Binder variants against a bacterial SnoaL-like domain-containing protein

Target sequence: MTTTDATSNVTTTGHTNSSTASAHAGAATAATTTTAATTVASTAATTAASTEQTRAVVTEYLRRVADPEQGPREIAAVYAEQVDWQIAPNPAVPWIRPRSTRADVEGHWVELAEHTVAGEGGASIDVIVVEGADAVLTGQLHGTVRATGKTFRSPFALRLTVEGGEITRHHICEDSLAIAAACTRD

Starting minibinder sequence: MTRKERMKEDQLEFHKLFFEGQLKQVKRLYDAAGSGADRAEIMRRRARAVAQYELNVAKVLAA

The predicted pose of the binder on its target:
Amino acid sequence: MTTTDATSNVTTTGHTNSSTASAHAGAATAATTTTAATTVASTAATTAASTEQTRAVVTEYLRRVADPEQGPREIAAVYAEQVDWQIAPNPAVPWIRPRSTRADVEGHWVELAEHTVAGEGGASIDVIVVEGADAVLTGQLHGTVRATGKTFRSPFALRLTVEGGEITRHHICEDSLAIAAACTRD
Amino acid sequence: MTRKERMKEDQLEFHKLFFEGQLKQVKRLYDAAGSGADRAEIMRRRARAVAQYELNVAKVLAA
């Protein structure tokens, strides 16, 4: 007679940094980040984050975006499995497409890095406002498009919403014309 | 702490994170560079990042 060892289980979790083209907004580059997998934060009932919880998640997102040792997978791990992702359609820009999942968020960072020149992207933040479950970041972003060699510079405004310790909304406004022009050959 | 003071702290923390990431990238590019001309361009990029960081911090503190 054989007994199976009792399992002391932690639930299996998805677990465990340049993006050089870094940008936390569709077309933009900021420094990039990666980190170990985020602890599972999903819940059966997602609750709106407090201001302090929102600040912590957004700070971690920015830390991952800024760190060249954090890759697309580590950045995407800050997002929920389902994400309200909004950016104006921009057919000339190869990294802008409809997205709604964590896997799509990872794909965004992969595609941004593939189409931009490593180390020539960045952002600056002018304002960060955190209130309840929402954060709004404004500033400037820039990058160099690999296929054209052209640069873009754009203002941005990014609204992030945090629920259950994860980003559930990513709404960004940027200068679609400037970025499309950079993606267009002369 | 006031809302305005918290906003300044958040802005300063982001600028610091971004600048530290830029310095990490500069080091990776410098270590991988194949010529003195490439290294010189990378060092000019570093100088611009330092200057921009200082301007960003000064702007936040002056607001």

All structures and binding outcomes here are computer predictions, not measurements.

1. Problem: The binder's Arg3 forms a salt bridge with target Glu131, and its Gly21 grazes target Ala66 and Pro68. Is predicted binding up, down or flat after R3A and G21N? Solution: Down, and the starting design stays. The variant cannot be placed reliably on the target. Losing the charge pair or crowding the space beside glycine could be responsible.

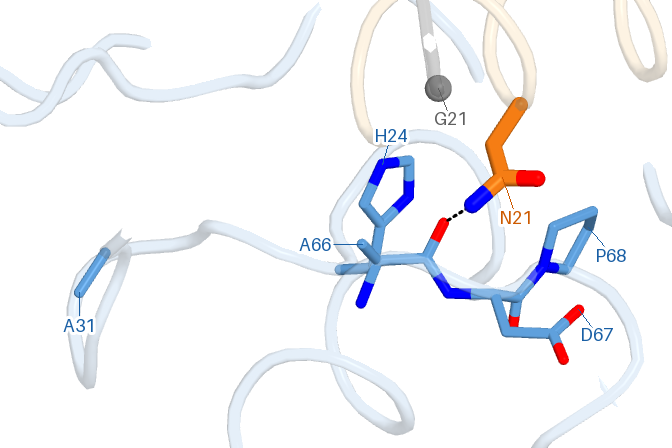
G21N, with the old side chain gray, the new one orange, and target residues including Ala66, Asp67 and Pro68 blue. In every panel, a dashed line is a polar contact in that particular model; a bond that most other predictions lack is treated as absent in the text.

2. Problem: Binder Arg6 lies against the like-charged target Arg55, while binder Lys59 pairs with target Asp126. Is predicted binding impaired by R6Q and K59S? Solution: No, it is about the same, and neither mutation is kept. The binder shifts, with Gln6 still against Arg55 and Ser59 making no lasting contact. The Lys59 salt bridge appears dispensable in this setting.

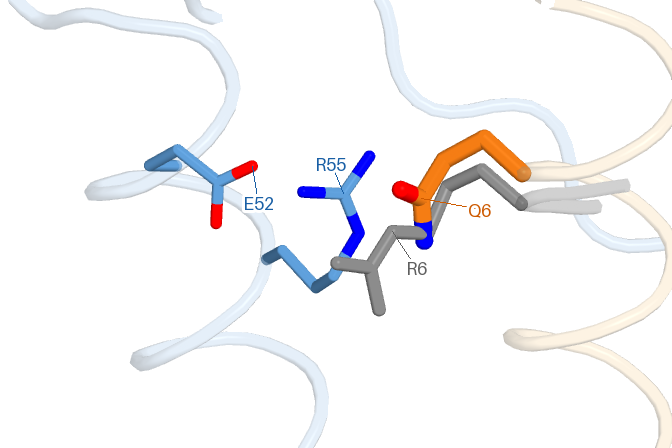
R6Q beside target Glu52 and Arg55.

3. Problem: Binder Arg28 and Arg45 rest on target Pro68 and Gly119, respectively, and hydrogen-bond to their backbones. Do R28N and R45T help or harm predicted binding? Solution: Neither, really, so the starting design stays. The binder moves, and neither shorter side chain holds a steady contact. These two loop attachments seem to contribute little at this stage.

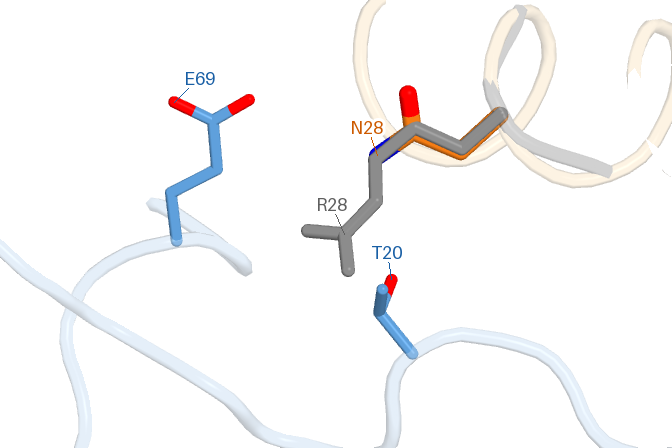
R28N near target Thr20 and Glu69, with the old binder overlaid on the new pose.

4. Problem: R6Q alone removes the binder's positive charge next to target Arg55. Does modelled binding go up, go down or stay flat? Solution: It stays flat, and the mutation is set aside. Gln6 keeps the Arg55 contact. As the binder shifts, its Phe14 trades target Ile125 for Thr59, and its Phe18 gains target Leu62 and Ile125. Relieving the repulsion is apparently not enough by itself.

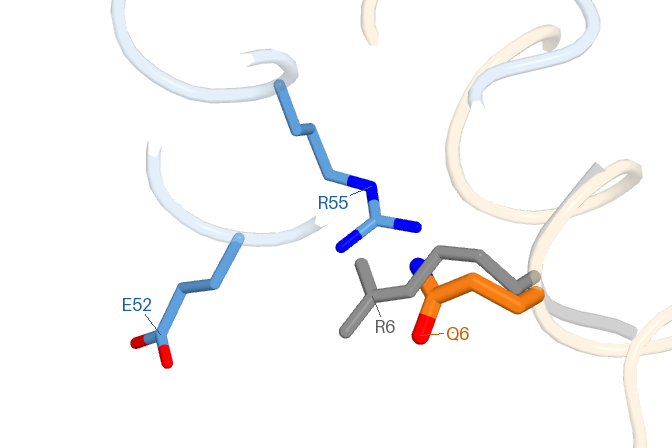
R6Q with target Glu52 and Arg55.

5. Problem: On the binder's first helix, Leu17 leans on target Arg63, while Gln22 has no regular partner. Is binding expected to suffer from L17Q and Q22M? Solution: Yes, and both are dropped. No dependable bound arrangement emerges. Polar glutamine may suit the hydrocarbon stem of Arg63 less well than leucine does, though methionine could also be at fault.

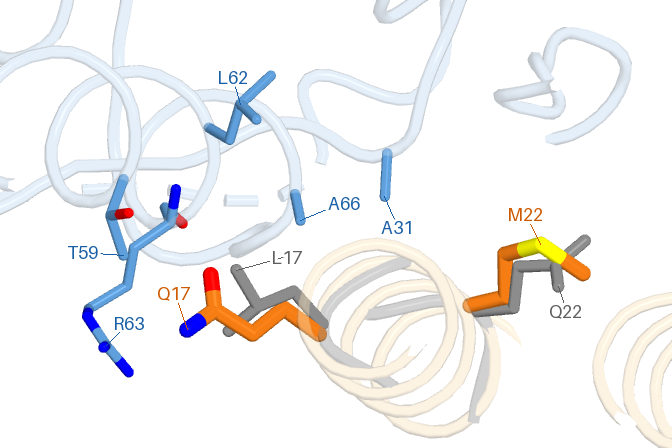
L17Q and Q22M overlaid on the earlier design's pose, near target Leu62, Arg63 and Ala66.

6. Problem: Binder Asp10 makes a salt bridge with target Arg55, and binder Gln11 hydrogen-bonds to the backbone of target Asp126. Are D10E and Q11S predicted to help or harm binding? Solution: They harm it and are discarded. The binder's placement becomes uncertain. Glutamate keeps the charge but is longer, and serine stays polar but is shorter, so reach may matter at either position.

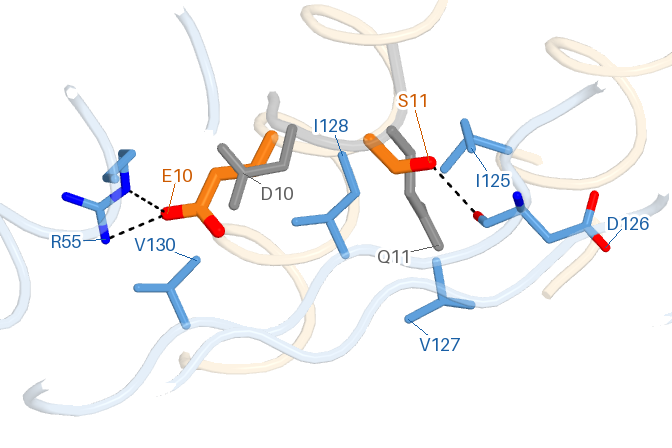
D10E and Q11S with target Arg55, Ile125, Asp126 and Ile128.

7. Problem: Binder Arg6 sits against target Arg55, and binder Lys24 pairs with target Asp67 while touching Pro68. Up, down or flat: where does predicted binding go after R6E and K24L? Solution: Down, leaving the starting design in place. There is no trustworthy pose to inspect. Glu6 could in principle attract Arg55, which makes the loss of lysine's salt bridge a tempting explanation, but the two effects cannot be separated.

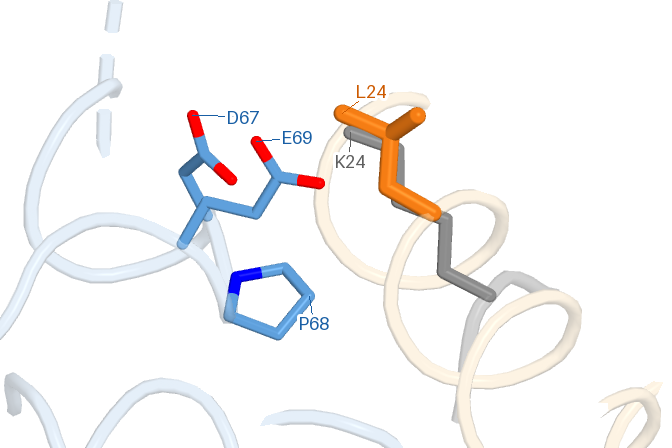
K24L beside target Asp67, Pro68 and Glu69.

8. Problem: Binder Gln22 makes no consistent contact with the target. Is predicted binding impaired by Q22E? Solution: Not at all; it is greatly enhanced, and this becomes the best design so far. Glu22 only brushes target Asn9. The binder repositions, its Phe18 gaining target Thr7, Leu62 and Ile125 as its Phe14 leaves Ile125. Similar repacking brings no benefit in variant 4, so the contacts do not readily explain the gain.

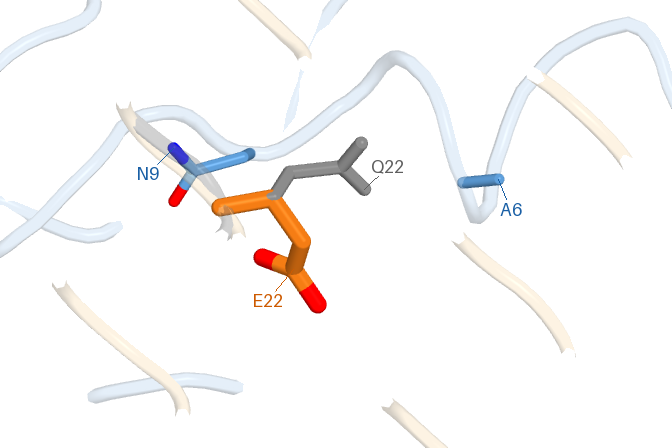
Q22E near target Ala6 and Asn9, with the old binder overlaid on the new pose.

9. Problem: Binder Leu23 has no steady target partner, while binder Arg28 touches target Pro68 and bonds to its backbone. Do L23S and R28W help or harm modelled binding? Solution: They harm it, and neither is kept. In a shifted pose, Trp28 lies against target Pro68 and Glu69, Ser23 finds no partner, and binder Phe18 loses target Thr7. The bulky ring may fit this loop poorly, or serine may weaken the binder's helix.

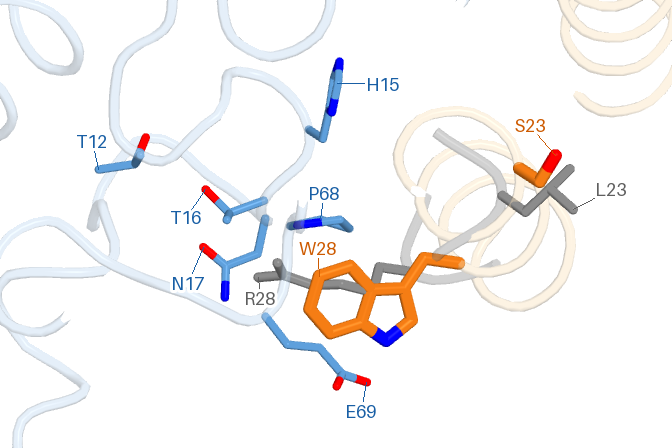
R28W and L23S with target residues including His15, Pro68 and Glu69.

10. Problem: On the binder's second helix, Arg45 bonds to the backbone of target Gly119, and Tyr53 has no stable target contact. Is computed binding up, down or flat after R45L and Y53R? Solution: Far down, and both are rejected. Neither new residue engages the target, and a shift passes target Ile125 from binder Phe18 back to Phe14. Leucine's side chain cannot make the hydrogen bond, but variant 3 tolerates that loss, so Arg53 may be disturbing the binder's own fold.

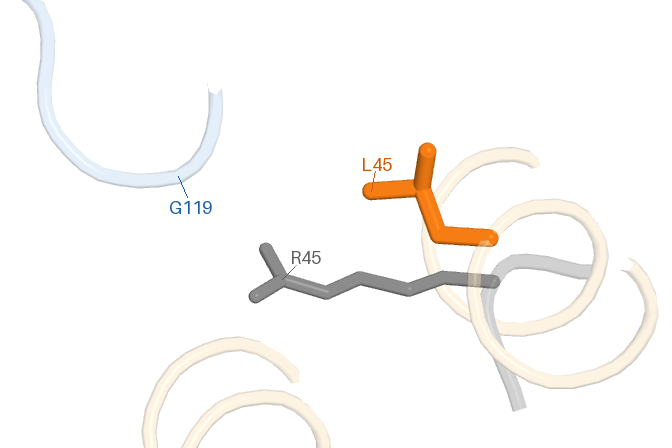
R45L beside target Gly119.

11. Problem: Binder Arg6 still adjoins target Arg55, and binder Gln25 skims target Thr12, Pro68 and Gly119. Do R6Q and Q25Y impair predicted binding? Solution: No, they enhance it, and both join Q22E in the best design so far. The pose adjusts, with Gln6 against Arg55 and Tyr25 against Gly119. Since R6Q alone is neutral in the starting design, tyrosine is the likelier contributor, perhaps because its broad ring can lie on the exposed glycine backbone.

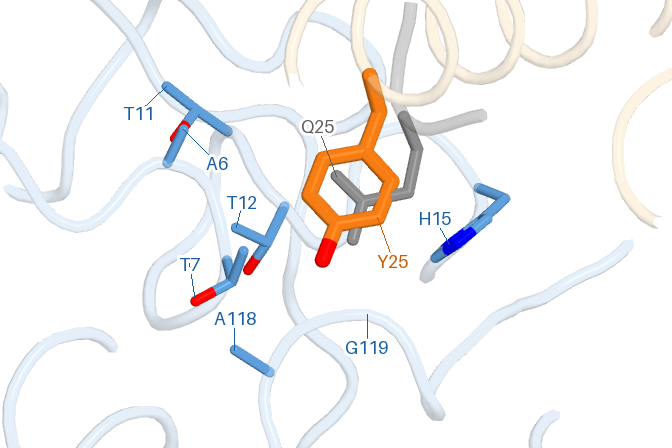
Q25Y with target residues including Thr12, His15, Ala118 and Gly119.

12. Problem: Binder Arg28 now makes only glancing contact with target Pro68 and Glu69. Put plainly, is R28F expected to help or harm binding? Solution: It harms it and is not kept. Phe28 settles on target Thr13, the binder moves, and its Asp10 loses contact with target Ile128. Together with variant 9, this suggests that an aromatic ring here draws the binder into a less favorable position.

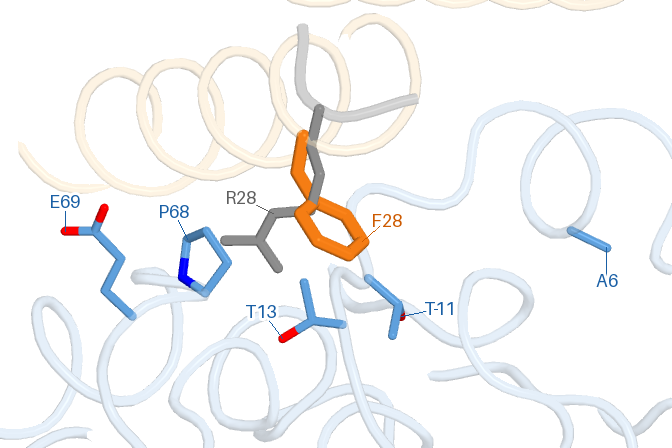
R28F with target residues including Thr13, Pro68 and Glu69.

13. Problem: Binder Gln6 and Leu17 rest on Arg55 and Arg63 of a target helix, respectively. Does predicted binding rise, fall or hold after Q6E and L17S? Solution: It falls steeply, and both are dropped. No reliable pose is found. Small, polar serine probably cannot replace leucine's packing, although both variants containing Glu6 fare badly, so that residue is also suspect.

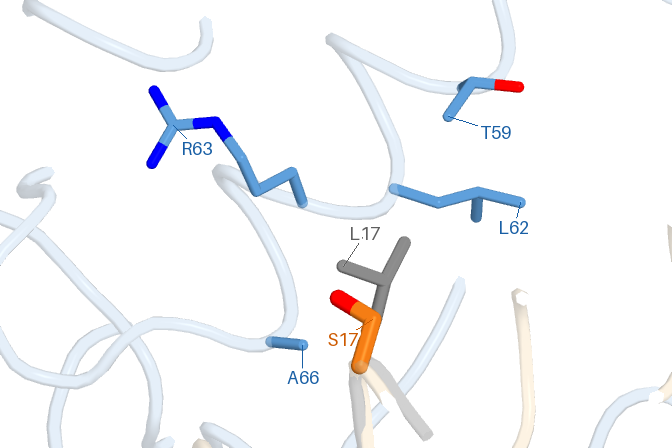
L17S overlaid on the earlier design's pose, near target Thr59, Leu62, Arg63 and Ala66.

14. Problem: L17V shortens the binder side chain lying on target Arg63 while keeping it hydrophobic. Is modelled binding impaired? Solution: Yes, severely, so leucine stays. Val17 touches target Leu62 and Arg63, and binder Phe14 gains target Val58. However, the shifted binder loses its Gln11 hydrogen bond to target Asp126, its Asp10 contact with target Ile128 and its Phe18 contact with target Ala66. Valine branches close to the backbone and is less suited to helices, which may unsettle this whole face.

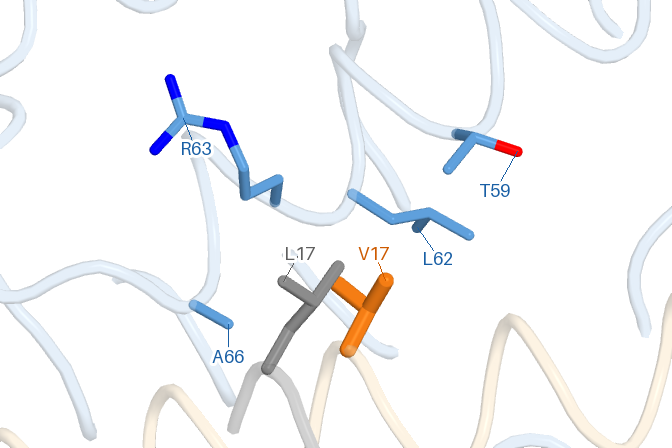
L17V among target Thr59, Leu62, Arg63 and Ala66.

15. Problem: Binder Glu13 just reaches target Thr59, and binder Phe18 packs against target Ala66 and Ile125. Do E13T and F18L help or harm predicted binding? Solution: Neither, really, and the best design so far is unchanged. After a shift, Thr13 still grazes Thr59, while Leu18 lightly touches target Val10, Ala66 and Ala123. The ring at position 18 seems replaceable, at least alongside E13T.

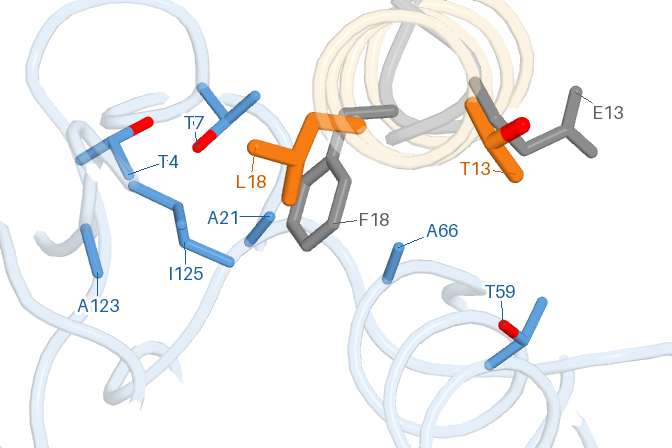
F18L and E13T with target residues including Thr59, Ala66, Ala123 and Ile125.

16. Problem: Binder Phe14 spans target Thr59, Leu62, Ile125 and Ile128, while binder Arg28 skims target Pro68 and Glu69. Is predicted binding up, down or flat after F14T and R28Q? Solution: Up, and both are carried forward. In the adjusted pose, Thr14 keeps the two isoleucines of the target strand, and Gln28 rests on Pro68. Smaller side chains may let the helix seat more comfortably, but neither mutation can be credited alone.

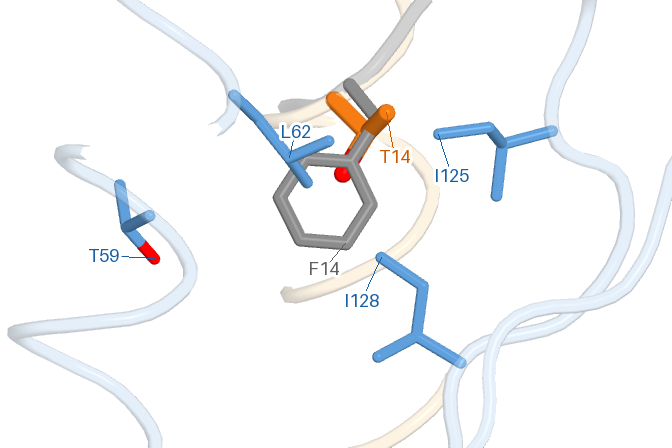
F14T among target Thr59, Leu62, Ile125 and Ile128.

17. Problem: Binder Glu22 brushes target His15, and binder Tyr25 lies against target His15, Pro68 and Gly119. Are E22K and Y25S predicted to impair binding? Solution: Yes, and neither is kept. The binder shifts, with Lys22 scarcely reaching target Asn9 and Ser25 only grazing Pro68. Binder Arg45 also loses its hydrogen bond to Gly119. Removing the ring's packing is a plausible cause, and the charge reversal may contribute.

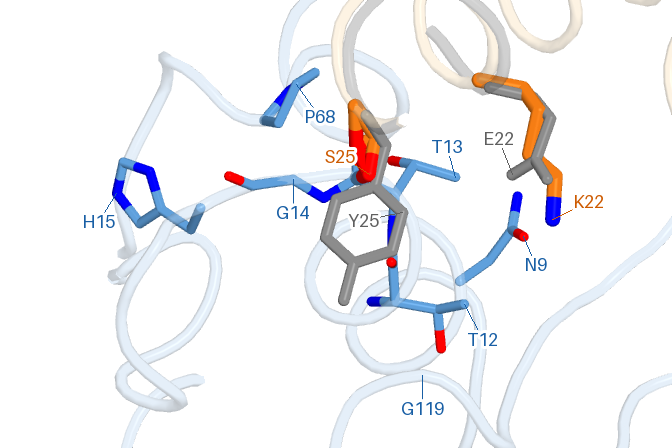
Y25S and E22K with target residues including Asn9, His15, Pro68 and Gly119.

The best design overall is variant 16, which carries R6Q, F14T, Q22E, Q25Y and R28Q. It is predicted to bind far better than the starting design, and its interface is modelled with confidence.

Final sequence: MTRKEQMKEDQLETHKLFFEGELKYVKQLYDAAGSGADRAEIMRRRARAVAQYELNVAKVLAA

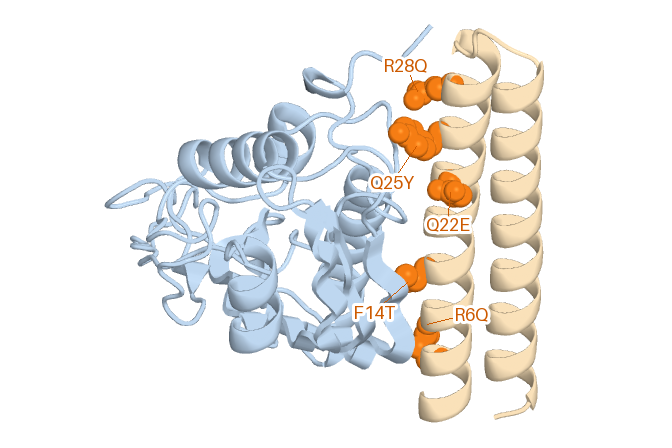
The whole final complex, with the target pale blue, the binder pale orange and side chains that differ from the start as orange spheres.

The predictions favor a binder whose first helix carries most of the interface. At one end, binder Arg3 and Asp10 form salt bridges with target Glu131 and Arg55, neutral Gln6 rests on that same arginine, and Gln11 reaches the backbone of target Asp126. In the middle, binder Thr14 meets target Ile125 and Ile128, Leu17 covers target Leu62 and Arg63, and Phe18 adds hydrophobic packing, though leucine appears tolerable there. Toward the target's loops, binder Lys24 pairs with target Asp67 and Glu69, the Tyr25 ring covers target His15, Pro68 and Gly119, and polar Gln28 touches target Pro68. From the second helix, Arg45 bonds to the backbone of target Gly119.

The clearest predicted preferences, each supported by a single mutation, are leucine over valine at binder position 17, glutamate at 22 despite its scant contact, and no phenylalanine at 28. Paired mutations argue more tentatively against polar residues at 17, tryptophan at 28, glutamate at 6, a small side chain at 25 and arginine at 53, and for preserving the charge and reach of positions 3, 10, 11 and 24.